Designing a minibinder against a putative phosphoesterase

A surface made mostly of loops poses an awkward chemical problem: a binder must cover exposed hydrophobic side chains while accommodating the charges and backbone groups between them. On the putative phosphoesterase EDD72_101189 from Bacillaceae, the site mixed nonpolar F73, L76, P78 and F108 with polar D39, K109 and H113.

Target sequence: MKYGIVIYPPREVQDRANALRKRYDSHYSLIPPHITLVDAFEWENISDLTERIEKVAQTIPPFTLKLNKVGTFLPLSPVVYFGFEKNDTIYNLHEKLIHHVLDHEQIFKFTPHLTIAQDLSEQELYDILGRLKMKEYNMEVPVDRIHLCYQLENESWTVYQTFLLKENK

Starting binder, 74 residues: SAEAVKRRLIRNGQAELLRFFDDLLRDLREYAPEMPEDALVIGARHRARKLGISVSASDARDDVRVLARELARQ

Predicted starting complex, target first:
């Protein structure tokens, strides 16, 4: 079974992202607006997986991301995204999930992002980026839970289980 | 290994797949520590598409992971 671990932003951020994603994101119908914490992986024992994720979640307090920019992975990857102000807690959460759930070393750079356009021409994506950079962004993304998702046969993703982060006290 | 795959592709005359493999290795050597995994996967599929090759997201992710881990050990 193929799994992934994500954050879903609040309704207002999802609506803002979907206004762009409906037009520009080829994956619009497969998964809602999200921030990936752990990219797709295979796992056999779901009870073991969920127990490991719960243990990590209980070490991370709720936190807030600030959506404050637009970026791209062009020219190598045809992606435009909403970006976030640096936040140590999401990096700590990501690192703990990689090391303590998957028992993997971190090979790839972790860059928190919410994709809004992909698989368009480079010229189209640079035009989109240029228009979006003319705007100011200051949206809060409170994070009090993370989601374990699995991929269906039609390539869409659905939530298997939601994990609440550690409450204060 | 990466070398074994290249030798097989050369022997079989699979020029488009060999070019894809070489391009992916080059991109991963330079950019794997600079970009997130999903961006590298999307980039690999985009490059394959430009060469007329269809590669699933799952296969592209496997290639990215195997090659990046191999490069990290060198």
């Amino acid at each position: 079974m193929k799994y992934g671990i994500v954050i879903y932003p609040p309704r207002e951020v999802q609506d803002r992202a979907n206004a762009l994603r409906k037009r520009y994101d080829s994956h619009y119908s497969l998964i809602p607006p999200h921030i990936t914490l752990v990219d797709a992986f295979e796992w056999e024992n779901i009870s073991d997986l969920t127990e490991r994720i719960e243990k990590v979640a209980q070490t991370i307090p709720p936190f807030t991301l600030k959506l404050n920019k637009v970026g791209t992975f062009l020219p190598l990857s045809p992606v435009v995204y909403f970006g976030f102000e640096k936040n140590d807690t999401i990096y700590n959460l990501h690192e703990k999930l990689i090391h303590h759930v998957l028992d993997h070393e971190q090979i790839f750079k972790f860059t928190p992002h919410l994709t809004i356009a992909q698989d368009l021409s480079e010229q189209e994506l640079y035009d989109i980026l240029g228009r979006l950079k003319m705007k100011e962004y200051n949206m809060e993304v409170p994070v009090d839970r993370i989601h374990l998702c699995y991929q269906l046969e039609n390539e869409s993703w659905t939530v298997y289980q939601t994990f609440l982060l550690k409450e204060n006290k | 290994s990466a070398e074994a795959v290249k030798r097989r592709l050369i022997r079989n005359g699979q020029a488009e797949l060999l070019r894809f493999f070489d391009d992916l290795l080059r991109d991963l050597r330079e950019y794997a520590p600079e970009m997130p995994e999903d961006a590298l996967v999307i980039g690999a599929r985009h490059r394959a598409r430009k060469l007329g090759i269809s590669v699933s997201a799952s296969d592209a992710r496997d290639d990215v992971r195997v090659l990046a881990r191999e490069l990290a050990r060198q």

All structures and outcomes here came from computation, and no affinity was measured. Each round made substitutions in the binder's parent sequence, meaning the best design so far, and was compared with it.

Round 1. R69L replaced a helix 4 arginine that lay against target I107. Predicted affinity was essentially unchanged, and the parent sequence stayed. Leucine touched I107 too, suggesting that this contact needed no charge.

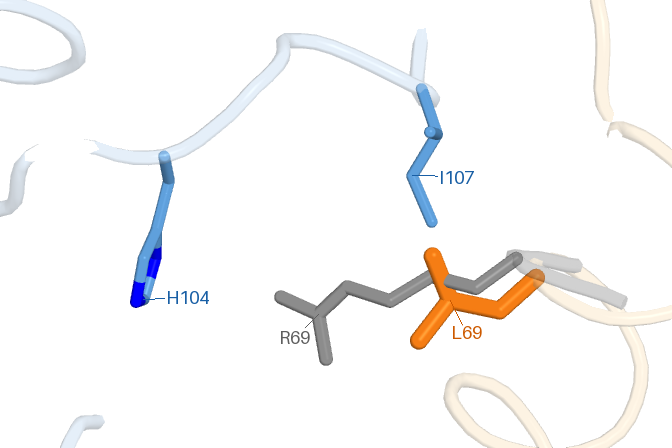
R69L beside target H104 and I107, with the old side chain gray, the new one orange and target residues blue. Here and below, any dashes link polar atoms that lie close in one sampled model; the discussion ignores those that don't recur across predictions.

Round 2. R47A shortened a helix 3 arginine that only grazed target L76. Computed binding held level, so the arginine stayed. Alanine made no lasting contact, but there had apparently been little to lose in this parent sequence.

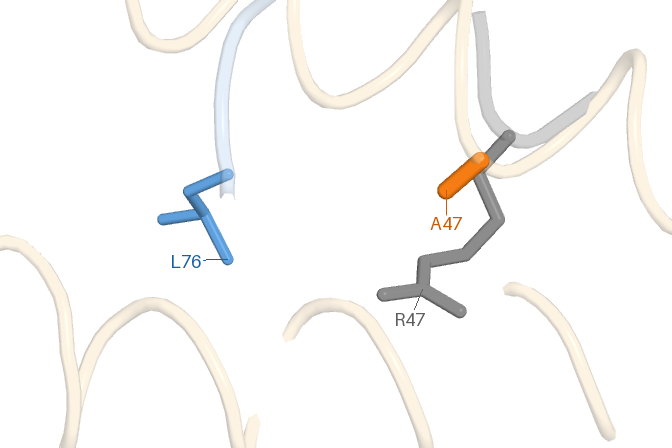
R47A near target L76.

Round 3. D27M, D38S and G43Y came together. Binder D27 in helix 2 brushed target L76. In helix 3, D38 hydrogen-bonded to target H113 near the like-charged D39, and the G43 backbone bonded to target S77. The design ranked far worse and was dropped. Methionine still brushed L76, serine scarcely reached its neighbours, and tyrosine lay on L76. Both hydrogen bonds vanished, as did binder R61's salt bridge to target D39, but no single substitution could be blamed.

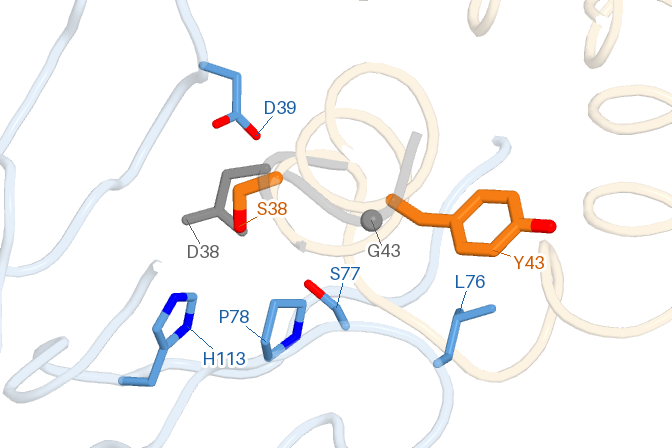
G43Y and D38S with target D39, L76, S77, P78 and H113.

Round 4. D38K alone reversed the charge of the aspartate that bonded to target H113 beside D39. The variant was predicted to bind more weakly and was set aside. Lysine bonded to target H34 and T36 instead, and binder G43 lost its bond to S77. The original bonds were probably worth more than relief from charge repulsion.

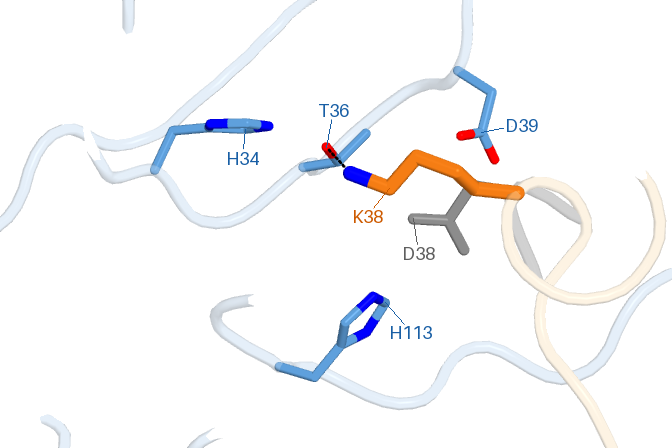
D38K among target H34, T36, D39 and H113.

Round 5. R61D altered a helix 4 arginine that formed a salt bridge with target D39 and rested on target A40. Computed binding went down sharply, leaving the parent sequence in place. Aspartate found no steady partner, and binder V64, R65 and R69 lost contacts too, although binder D62 paired with target K2. Turning attraction into repulsion likely displaced the helix.

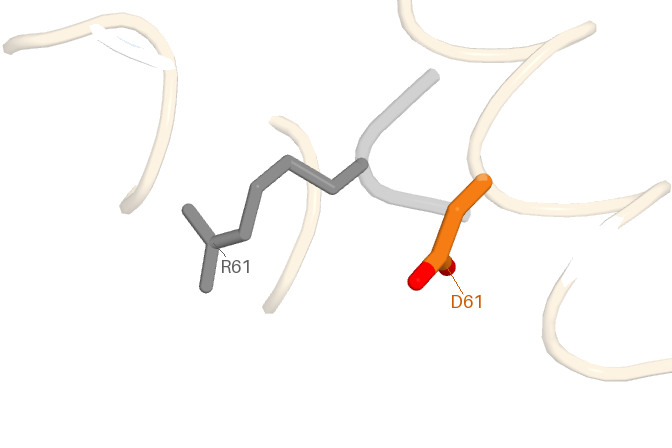
R61D, with the old binder laid onto the new pose and no target residue close enough to draw.

Round 6. A39S added a hydroxyl to a helix 3 alanine that touched target F73 and bonded through its backbone to S77. Predicted affinity was lower, and alanine was retained. Serine kept both contacts and added a hydrogen bond to S77, which perhaps failed to repay the cost of burying a polar group beside an aromatic ring.

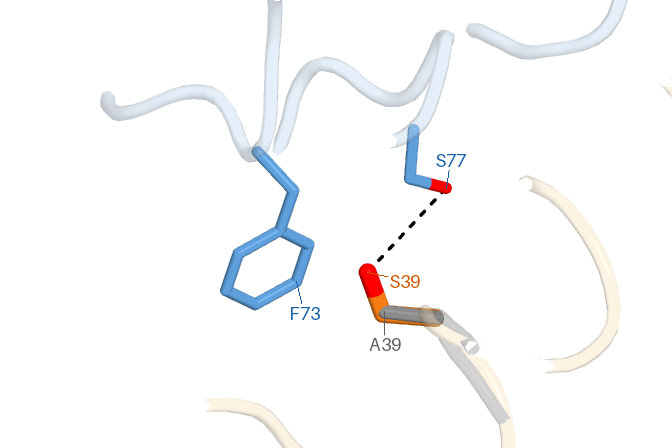
A39S next to target F73 and S77.

Round 7. A68L enlarged a helix 4 alanine facing target F108. The design ranked about the same and was not adopted. Leucine reached both F108 and I107 while binder R69 lost I107, so one contact may simply have replaced another.

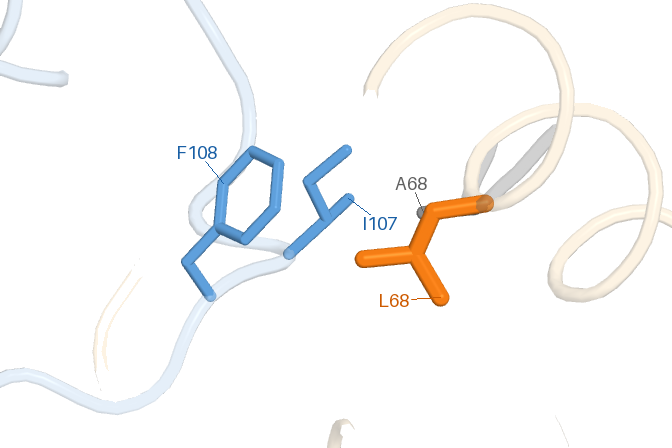
A68L with target I107 and F108.

Round 8. Y31R, P36H and E37S were combined. Binder Y31 in helix 2 lay on target L76, the loop residue P36 touched target F73, T111 and H113, and E37 in helix 3 met target D39 and F108. Predicted affinity was much lower, and the set was discarded. The binder had no reliable modelled position, so neither new contacts nor individual effects could be assigned.

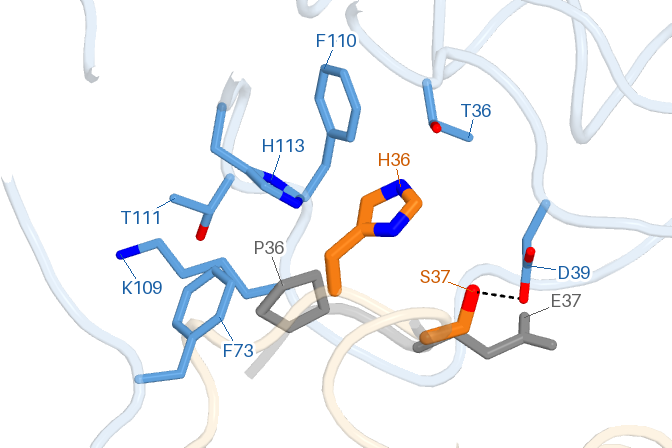
P36H and E37S with target T36, D39, F73, K109, F110, T111 and H113.

Round 9. M35L changed a loop methionine that sat against target F73 and L76. Computed binding went up, and this became the parent sequence. Leucine touched the same pair, while binder G43 lost its bond to S77. The contacts did not explain the gain, though a less flexible side chain may have cost less to immobilize.

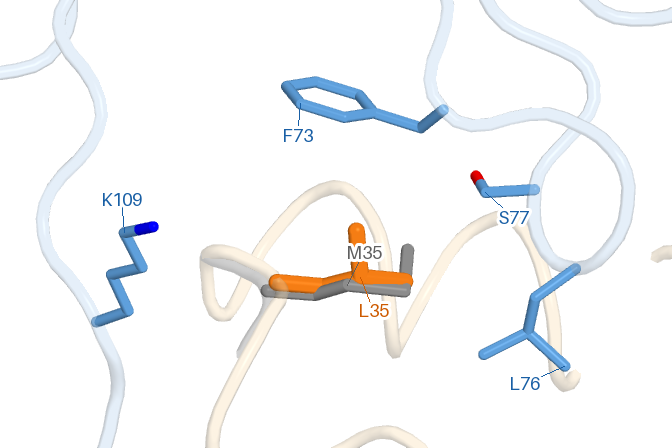
M35L with target F73, L76, S77 and K109.

Round 10. Y31R, now alone, replaced the tyrosine resting on target L76. The variant ranked worse and went no further. Arginine held no steady contact and binder D27 also left L76, although G43 regained its bond to S77. Uncovering the target's leucine was a plausible cause.

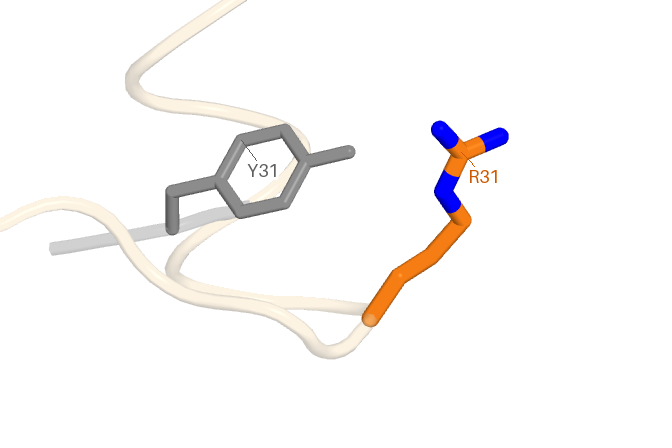
Y31R, with the old binder superimposed on the new pose and no target residue near enough to show.

Round 11. L28I, L40A and V64L were made together. Binder L28 in helix 2 had no regular target contact, whereas L40 in helix 3 and V64 in helix 4 both met target F108. The design was predicted to bind more tightly and became the parent sequence. Alanine still touched F108, the new leucine grazed it, and isoleucine grazed both F108 and L76. Binder L25 gained F108, and E34 gained a salt bridge to target K109 and a backbone bond to T111, while Y31 left L76 and R65 left F108. Repacking around F108 may have helped, but the credit belonged to the set.

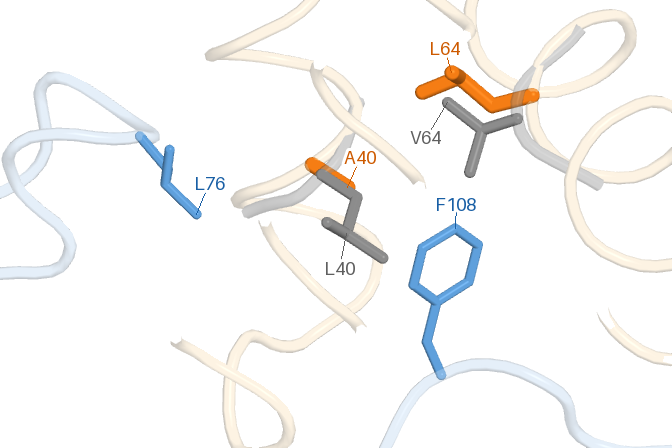
L40A and V64L near target L76 and F108.

Round 12. H46Y exchanged the helix 3 histidine lying on target P78 for a larger ring. Computed binding went down steeply, so histidine stayed. Tyrosine still touched P78, but contacts shifted elsewhere, with binder D27, P36 and R69 losing target L76, T111 and I107, respectively, while others formed. The extra bulk may have altered how the binder sat.

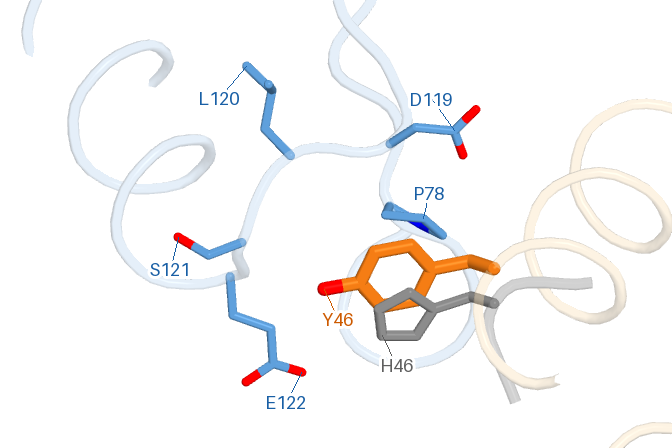
H46Y with target P78, D119, L120, S121 and E122.

Round 13. A39L returned to the alanine beside target F73 and S77. Predicted affinity was lower, and the parent sequence stood. Leucine kept those contacts and added target V79 and H113, but binder E34 lost its salt bridge and E37 its packing on target D39. Taken with serine's result, this suggested a position suited to something both small and nonpolar.

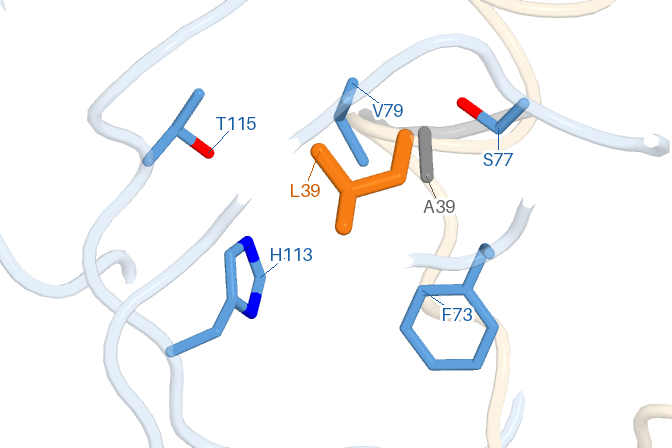
A39L among target F73, S77, V79, H113 and T115.

Round 14. E37R reversed the charge of the glutamate lying against target F108 and the like-charged D39. The design ranked much worse and was dropped. Arginine did form a salt bridge with D39 and bonded to the target's A40 backbone. However, despite some new contacts nearby, binder L25 left F108, D27 left L76 and E34 lost its salt bridge to K109. That rearrangement apparently outweighed the local attraction.

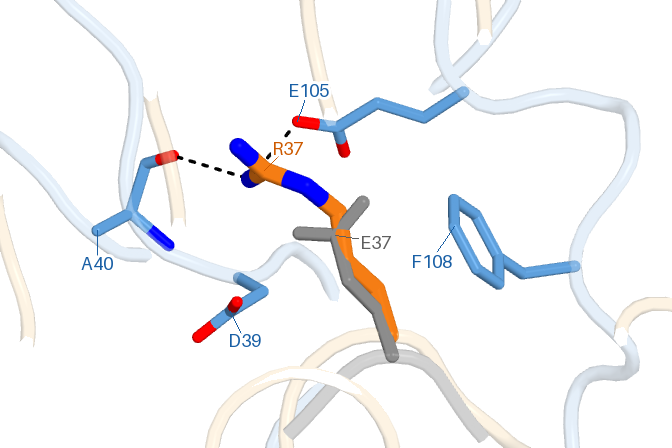
E37R with target D39, A40, E105 and F108.

Round 15. R47M replaced an arginine that, in this parent sequence, hydrogen-bonded to the backbone of target L76. The variant was predicted to bind more weakly and was not kept. Methionine had no stable contact, and binder P36 lost target T111, although H46 gained a bond to target D119. Unlike in round 2, the arginine had a hydrogen bond to lose, which could explain the difference.

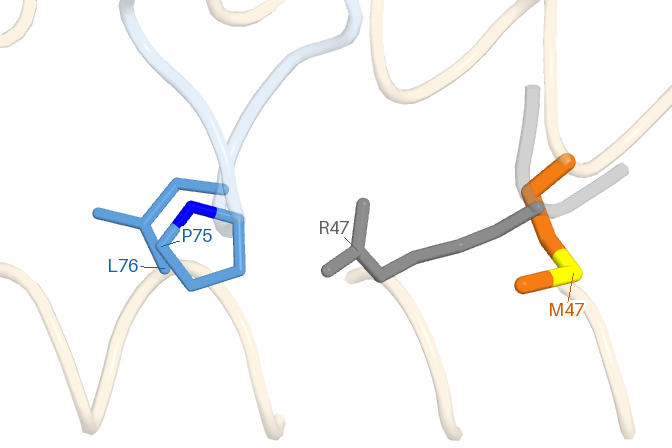
R47M beside target P75 and L76.

Round 16. I42V removed one carbon from the helix 3 isoleucine covering target P78 and V79. Computed binding went down by a large margin, and isoleucine remained. Valine touched the same residues, while binder P36 lost target T111 and a few contacts appeared elsewhere. Looser packing was possible, but the contacts did not account for so large a drop.

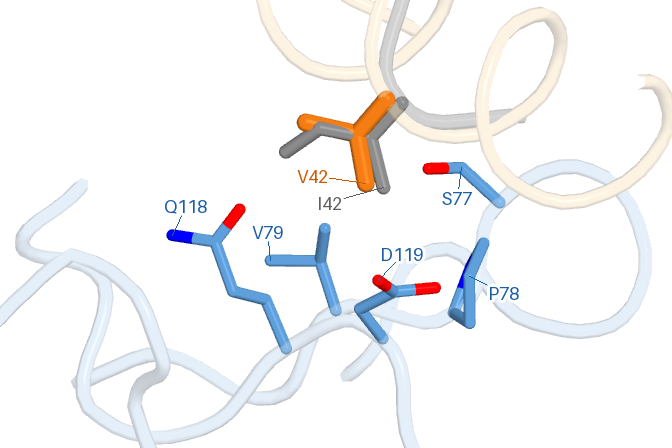
I42V with target S77, P78, V79, Q118 and D119.

The best design overall came from round 11 and carried L28I, M35L, L40A and V64L. It ranked far better than the start, and its interface was predicted with confidence.

Final sequence: SAEAVKRRLIRNGQAELLRFFDDLLRDIREYAPELPEDAAVIGARHRARKLGISVSASDARDDLRVLARELARQ

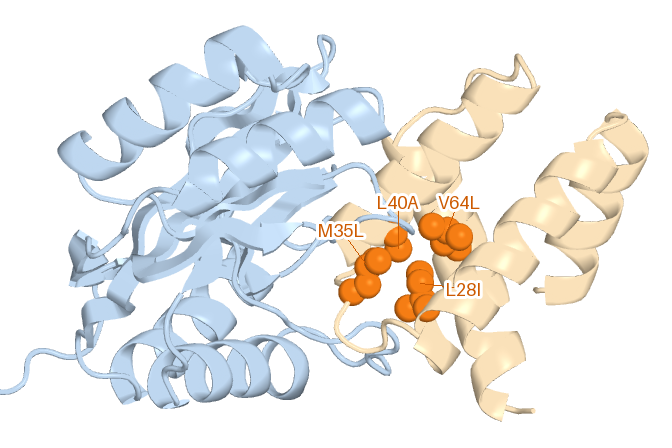
The whole final complex, with the target pale blue, the binder pale orange and side chains that differ from the start as orange spheres.

For this target, the predictions favored closely fitted nonpolar contacts: binder L35, P36 and a small A39 against target F73, and I42 with H46 over target P78. Around target F108, they favored the arrangement of binder L25, A40 and A68, although these residues were not shown to help individually. The preferred polar contacts were binder R61 with target D39, D38 with H113 and, where it could reach, R47 with the L76 backbone. Positions 68 and 69 tolerated leucine without predicted benefit.

The predictions argued against an acid at binder position 61, arginine at 31, serine or leucine at 39, valine at 42 and tyrosine at 46. They also favored keeping binder E37 and D38 over R37 or K38, despite the nearby target D39, so an added salt bridge or hydrogen bond was best judged by what happened to the rest of the interface.